The target is a SnoaL-like domain-containing protein from an unclassified member of the Rhodospirillaceae. The binder is a nanobody, a single antibody domain of 116 residues that reaches its target mainly through three loops, CDR1, CDR2 and CDR3. Every structure and every binding outcome described here was computed by a model; none was measured in a laboratory.

Target sequence: MAMTDRKTARTNADSTIRMIKGYLQAMEDRDLAGAASFLADDFQMHFPGDQTFHTLDELVSWGRPRYQWVKKAYEQFDFCPAGDENVVYCFGTLHGQWPDGSIFGDIRFIDRFVVRDGLLTNQKVWNDLAEVANR

Starting design: EVKLVESGGGLVQPGGSLRLSCAASGSITDLFLMGWYRQTPGKQRDLVADIVKGVLIEYGDSVKGRFTISRDNTKNTVYLQMNSLKPEDTAVYYCYGVVNVDDEYWGQGTQVTVSS

Predicted structure:
Amino acid sequence: MAMTDRKTARTNADSTIRMIKGYLQAMEDRDLAGAASFLADDFQMHFPGDQTFHTLDELVSWGRPRYQWVKKAYEQFDFCPAGDENVVYCFGTLHGQWPDGSIFGDIRFIDRFVVRDGLLTNQKVWNDLAEVANR
Amino acid sequence: EVKLVESGGGLVQPGGSLRLSCAASGSITDLFLMGWYRQTPGKQRDLVADIVKGVLIEYGDSVKGRFTISRDNTKNTVYLQMNSLKPEDTAVYYCYGVVNVDDEYWGQGTQVTVSS
């Protein structure tokens, strides 16, 4: 209808991944208000150790005693549309600093995000942190 | 439905500056990405710059360091400050926006002409 030439425009997959990168950047910057603007009212996060969070404050509080800081290096994004939702798998590694000051890296992770109606509705996280922490 | 209206185009000397504005109206609650593309006759539209919710910015390679995009989410308006303009920047500049990651909207375009 009001469609134009889209050869140079972003695809749905690219736009969805850009949204997720925007959220992740806000979280890395500790801009919680900016990060919250990406989230649906019923957003849920599922982290290792059977942890479920409904707010960003809960996640930050949970993470504070676990490490001094942690950052992600992203290697791959897989876009998987599913009806009225878009699912994105984000693969990479974690690096950071333990509370005792020692450095860790090369911890593999997968984040699975669900996007519906332009908002994040769900995040599930897997990583190898427990394997490294037990060594 | 989203409507995008550009302004600020015109004629400028090489080395000069222009500032483009694009205001969004309509069903804009879920407008997460706004930006600019440009098109010269006979060519495809090229990314100039875009911005996700005022947080994540991307620029086309040919404009990095010369152009700056910014966004006022309270007014749903995106701005493009274009400095050090060159004749190859001559094009029709289109505002675009994305709602719900799958609904793209485009403005009618504004002409920028950099005359040597």

In the starting design, the nanobody was modelled against a helical face of the target and the loop just before it. CDR2 supplied most of the contacts. Binder residues D50 and E58 both formed salt bridges with target residues R10 and R18. Between them in sequence, V52, K53, V55 and L56 lay against a surface made of the target's R18, K21, G22, Q25, A26, S37 and F38. From CDR1, F32 rested on S15 and M19, and from CDR3, V101 touched T16. The framework residues Y37, Q44, R45 and W106 met the target's loop at K7, T8 and A9.

Each variant below was built on the incumbent, meaning the best design so far. A variant predicted to bind better became the next incumbent; otherwise the incumbent stayed.

### Trial 1: Y96F

The mutation Y96->F fell in CDR3, where the binder's Y96 made only marginal contact with the target's R10. As for Y96->F, the binder was predicted to end up binding about as well as before, so the starting design remained the incumbent. F96 now packed against R10, as did L33 of CDR1. The ring was kept and only a hydroxyl was lost, which probably explains why so little changed.

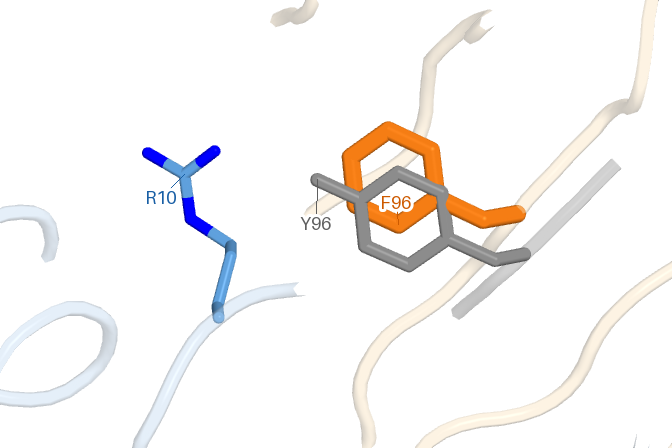
Y96F in close-up, with the old side chain in gray, the new one in orange and the target's R10 in blue. Only one of the repeated predictions is pictured each time, with dashes for its possible hydrogen bonds; the discussion ignores those that don't recur across predictions.

### Trial 2: V98H/V101P

Two CDR3 residues changed together, V98->H/V101->P. V98 had only grazed the target's S15, while V101 packed on T16. The pair was likely, relative to the incumbent, beneficial for binding the target, and the variant became the new incumbent. H98 still made only slight contact, with R10 and S15. P101 gained more: its backbone hydrogen-bonded to S15, and its ring packed on S15, T16 and M19. Proline's rigidity may have helped hold the loop there, though the two mutations were not separated.

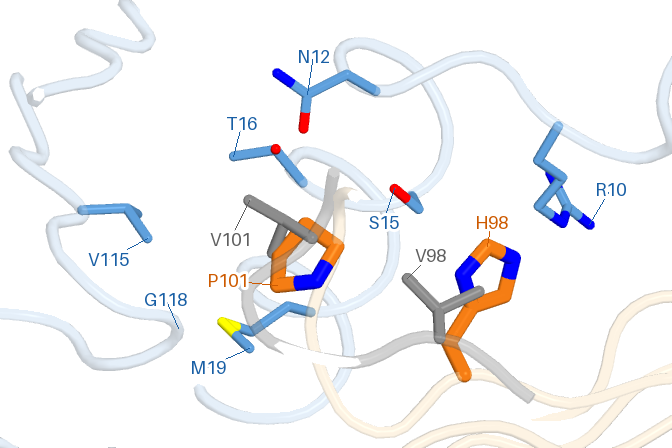
V98H and V101P in close-up, near the target's S15, T16 and M19.

### Trial 3: I51T/V52H

This variant altered neighbors in CDR2, I51->T/V52->H. I51 was barely in reach of the target's R18, whereas V52 packed on R18, G22 and F38. With I51->T/V52->H, predicted binding deteriorated severely versus the incumbent, which was kept. The model gave no placement it trusted, so no new contacts can be read. Both mutations replaced nonpolar side chains with polar ones, a plausible cost beside F38, but the variant cannot say which mattered more.

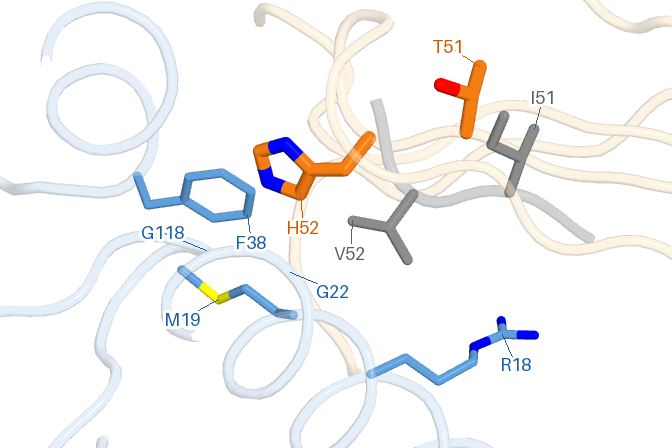
I51T and V52H in close-up, near the target's R18, G22 and F38.

### Trial 4: G54N

G54, at the tip of CDR2, had no lasting contact with the target. The mutation G54->N gave this flexible position a polar, uncharged side chain. Following G54->N, the target was predicted to be bound better than by the incumbent, and N54 was carried forward. Yet N54 had no steady contact either, so the interface does not explain the gain. One possibility is that losing glycine's flexibility steadied the loop.

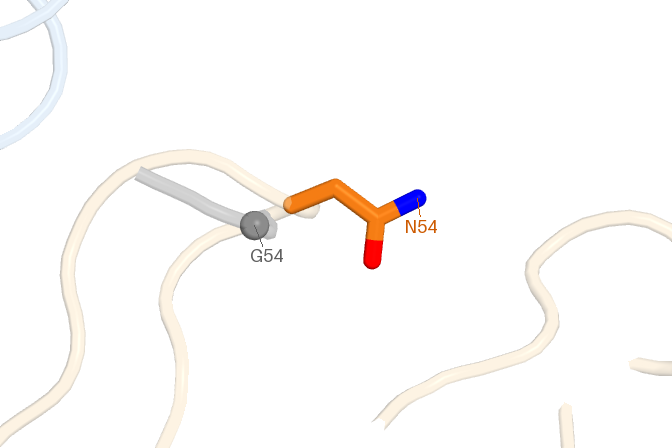
G54N in close-up, with no target residue close enough to be drawn.

### Trial 5: V52D

Here V52 changed alone, V52->D. In the incumbent it packed on the target's R18 and F38. As for V52->D, the binder was predicted to end up binding far worse, and V52 stayed. D52 did form a salt bridge with R18, as opposite charges would suggest. N54 also packed on G34, the backbone of L56 hydrogen-bonded to R18, and E58 packed on R18. Against this, F32 lost S15, and V55 lost Q25 and A26. The new charge pair perhaps did not repay the nonpolar contact given up in this background.

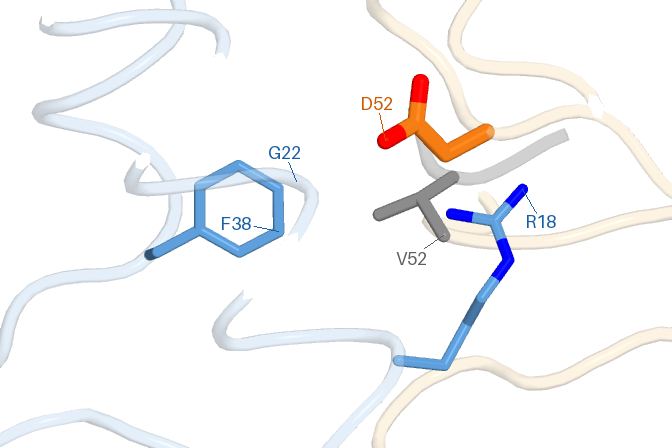
V52D in close-up, beside the target's R18, G22 and F38.

### Trial 6: V52E/K53F/I57Q/H98Y

Four mutations came together: V52->E/K53->F/I57->Q in CDR2 and H98->Y in CDR3. V52 packed on the target's R18 and F38, K53 on S37 and F38, and H98 on S15, while I57 only brushed R18. The combination was likely, relative to the incumbent, strongly detrimental to binding the target, and it was dropped. No reliable pose emerged. Glutamate could in principle pair with R18, but so many simultaneous changes leave the cause open.

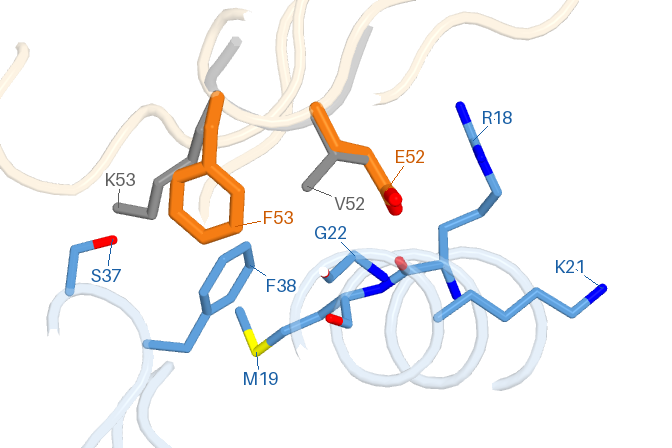
V52E and K53F in close-up, laid onto the earlier design's pose near the target's R18, S37 and F38.

### Trial 7: F32Y

The mutation F32->Y added one hydroxyl to a CDR1 ring that packed on the target's S15 and M19. With F32->Y, predicted binding deteriorated greatly versus the incumbent, so F32 was retained. Y32 hydrogen-bonded to the backbone of S15 and still packed on M19, and D102 gained a hydrogen bond to N12. However, P101 lost its packing on S15 and M19. The added polar group may have disturbed the neighboring CDR3 contacts, a loss that the new hydrogen bonds did not offset.

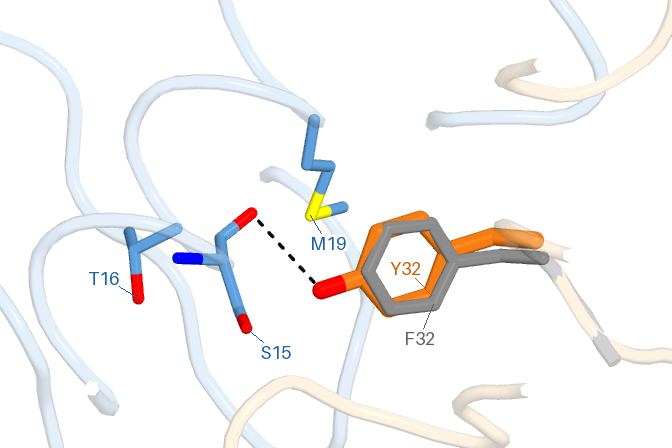
F32Y in close-up, near the target's S15, T16 and M19.

### Trial 8: N100I

N100, in CDR3, packed on the target's G118. The mutation N100->I exchanged its polar side chain for a branched, nonpolar one. Following N100->I, the target was predicted to be bound much worse than by the incumbent, and N100 was kept. I100 packed on both M19 and G118, and H98 hydrogen-bonded to S15, but P101 lost its packing on S15, T16 and M19. The bulkier side chain may have taken space that P101 had used.

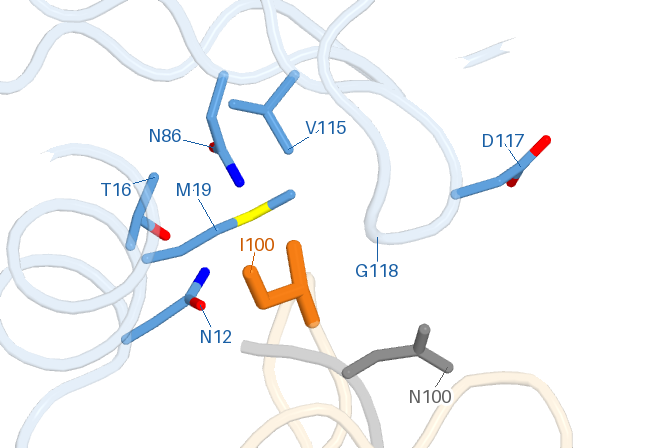
N100I in close-up, near the target's M19 and G118.

### Trial 9: D50H/Y96L

This variant changed two residues facing the target's arginines, D50->H/Y96->L. D50 formed salt bridges with R10 and R18, and Y96 hydrogen-bonded to R10. As for D50->H/Y96->L, the binder was predicted to end up binding worse, and the incumbent stood. H50 merely packed on R18, and L96 had no steady contact. The pose shifted: E58 lost its salt bridge with R10, L56 lost R18 and Y37 lost A9, while E104 gained T11. Losing a negative charge near two arginines likely hurt, though the share due to Y96->L is unknown.

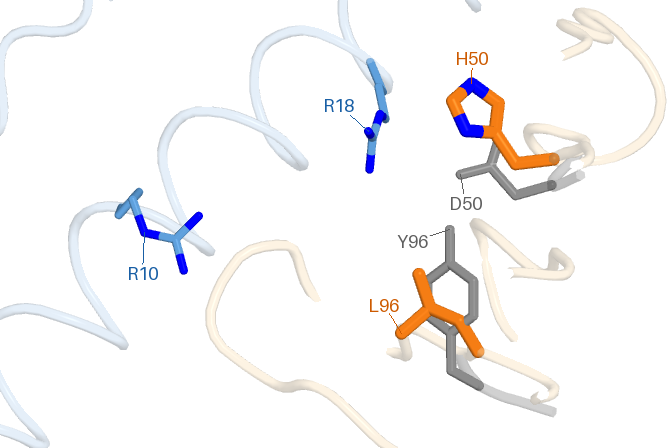
D50H and Y96L in close-up, facing the target's R10 and R18.

### Trial 10: V52D/V55G/L56F/V99E

Three CDR2 mutations and one in CDR3 were combined, V52->D/V55->G/L56->F/V99->E. V52 packed on the target's R18 and F38, V55 on G22, Q25 and A26, and L56 on R18, K21 and G22. V99 had no steady contact. The set was likely, relative to the incumbent, beneficial for binding the target, and all four mutations were carried forward. D52 formed a salt bridge with R18. F56 kept its predecessor's contacts, added Q25, and hydrogen-bonded to R18 through its backbone. N54 now packed on G34 and hydrogen-bonded to its backbone. G55 and E99 touched nothing steadily, and F32 lost S15. Since V52->D alone had been predicted to do harm, its neighbors must matter; the larger F56 may have restored some of the lost packing.

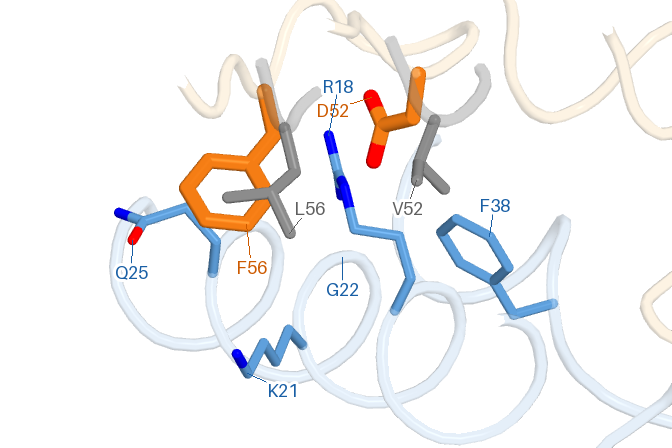
V52D and L56F in close-up, near the target's R18, K21, G22 and Q25.

### Trial 11: I51Y/F56S/D102N/E104S

Two CDR2 and two CDR3 residues changed, I51->Y/F56->S/D102->N/E104->S. F56 held the broad contact just described, D102 hydrogen-bonded to the target's N12, E104 packed on T8, and I51 barely met R18. With these four mutations, predicted binding deteriorated drastically versus the incumbent, which was retained. The model could not place the variant with confidence. Serine is too small to replace the surface of F56, a likely contributor, but the other three changes cannot be excluded.

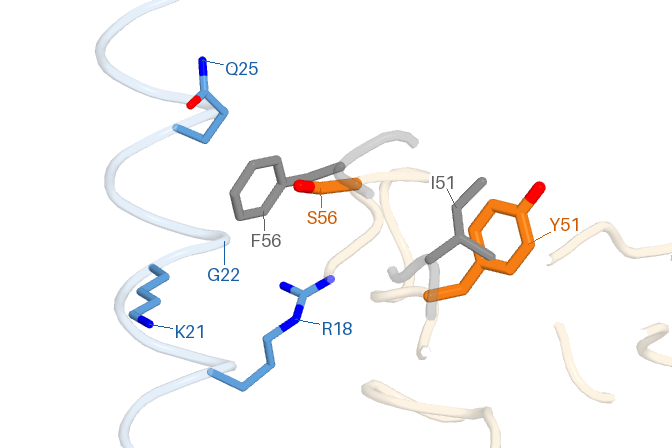
I51Y and F56S in close-up, near the target's R18, K21, G22 and Q25.

### Trial 12: T29L/M34V

Both mutations, T29->L/M34->V, lay in CDR1, and neither T29 nor M34 had a steady contact with the target. Following T29->L/M34->V, the target was predicted to be bound far worse than by the incumbent, so both original residues stayed. No trustworthy pose was returned. The contacts offer no explanation; an indirect effect on the loop's shape is possible.

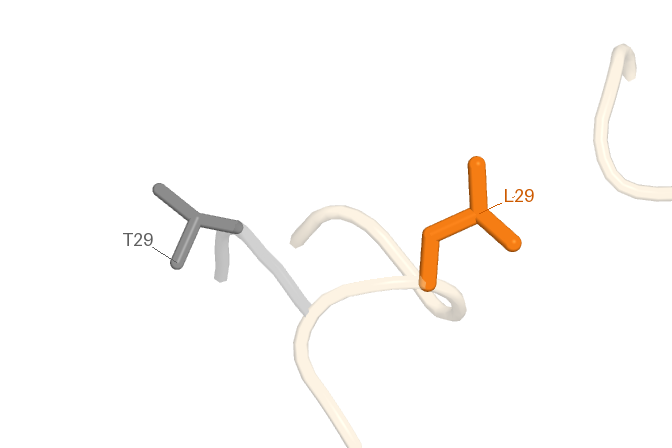
T29L in close-up, laid onto the earlier design's pose, with no target residue close enough to be drawn.

### Trial 13: L33D/E58Q

L33->D added a negative charge in CDR1, while E58->Q removed one from CDR2. L33 packed on the target's R10 and R18; E58 packed on R18 and formed salt bridges with R18 and K21. As for L33->D/E58->Q, the binder was predicted to end up binding far worse, and neither mutation was kept. The modelled pose was not dependable. Neutral glutamine cannot form the salt bridges of E58, which may account for part of the loss, but L33->D was not tested apart from it.

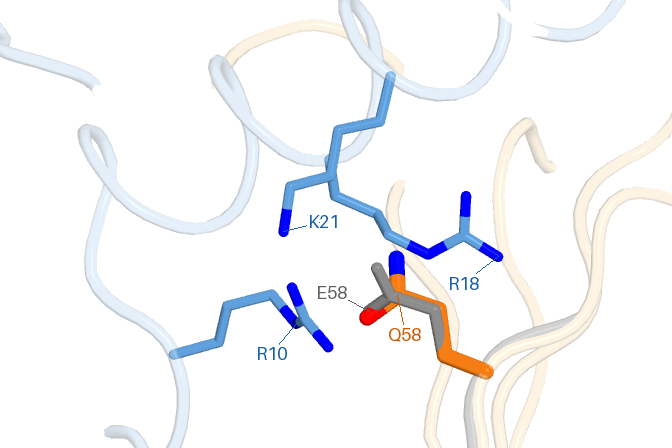
E58Q in close-up, laid onto the earlier design's pose near the target's R10, R18 and K21.

### Trial 14: D52S

D52->S tested one position alone. In the incumbent, D52 formed a salt bridge with the target's R18. The mutation was likely, relative to the incumbent, severely detrimental to binding the target, and D52 remained. No confident placement was found for S52. Serine is polar but uncharged, so the loss of the charge pair with R18 is the simplest inference.

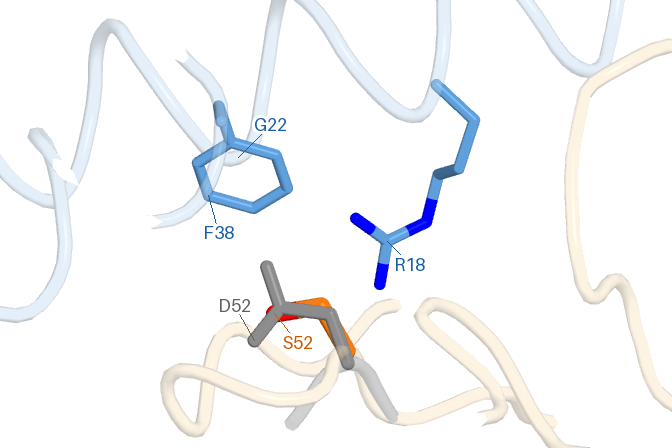
D52S in close-up, laid onto the earlier design's pose near the target's R18, G22 and F38.

### Trial 15: N54D

N54 packed on the target's G34 and hydrogen-bonded to its backbone. The mutation N54->D kept nearly the same size but added a negative charge. With N54->D, predicted binding deteriorated drastically versus the incumbent, and N54 was retained. The model proposed no pose worth trusting. Because the two side chains are so alike in size, the added charge is the likeliest culprit.

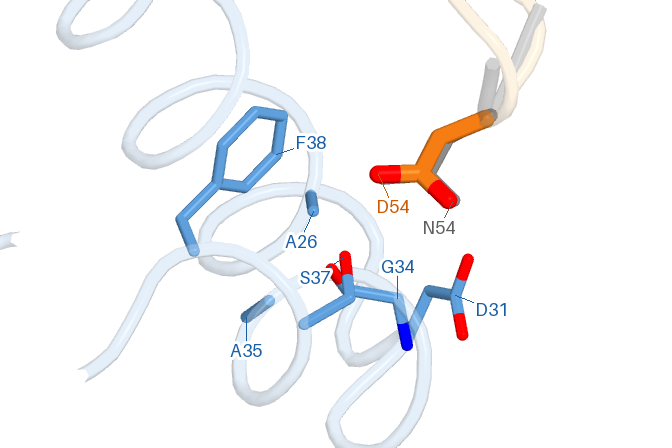
N54D in close-up, laid onto the earlier design's pose near the target's G34, S37 and F38.

### The final design

The best design overall was the variant from Trial 10, which also carried V98->H/V101->P and G54->N from earlier. It was predicted to bind far better than the starting design, with moderate confidence in its modelled interface.

Final design: EVKLVESGGGLVQPGGSLRLSCAASGSITDLFLMGWYRQTPGKQRDLVADIDKNGFIEYGDSVKGRFTISRDNTKNTVYLQMNSLKPEDTAVYYCYGHENPDDEYWGQGTQVTVSS

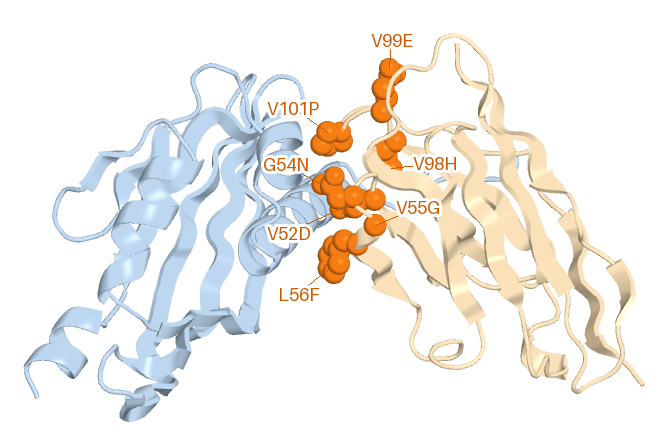
The whole final complex, with the target in pale blue, the binder in pale orange and the side chains that differ from the start as orange spheres.

### What this target wants from a binder

The predictions favor acidic side chains in CDR2 facing the target's basic patch of R10, R18 and K21. D50, D52 and E58 fill this role in the final design. The evidence is clearest for D52, where serine alone was predicted to do great harm. It depends on context, however: aspartate at 52 was also predicted to be harmful while V55 and L56 were still present. For D50 and E58, the support comes from variants that changed a second residue as well.

Beside these charges, the predictions favor a large aromatic side chain at 56, spread over R18, K21, G22 and Q25, though it was only ever tested in combination. At 54 they favor neutral, polar asparagine over both glycine and aspartate.

Around S15 and M19, they favor an unmodified phenylalanine at 32, asparagine at 100, and proline at 101, the last tested only alongside V98->H. An extra hydroxyl at 32 or a bulkier nonpolar group at 100 went with lost P101 contacts, despite new contacts elsewhere. At 96, phenylalanine was predicted to serve about as well as tyrosine.

The predictions advise against removing negative charge opposite the arginines, adding it at 54, or judging a mutation by its own new contacts alone. Residues without direct contact also deserve care, as G54->N and T29->L/M34->V both suggest.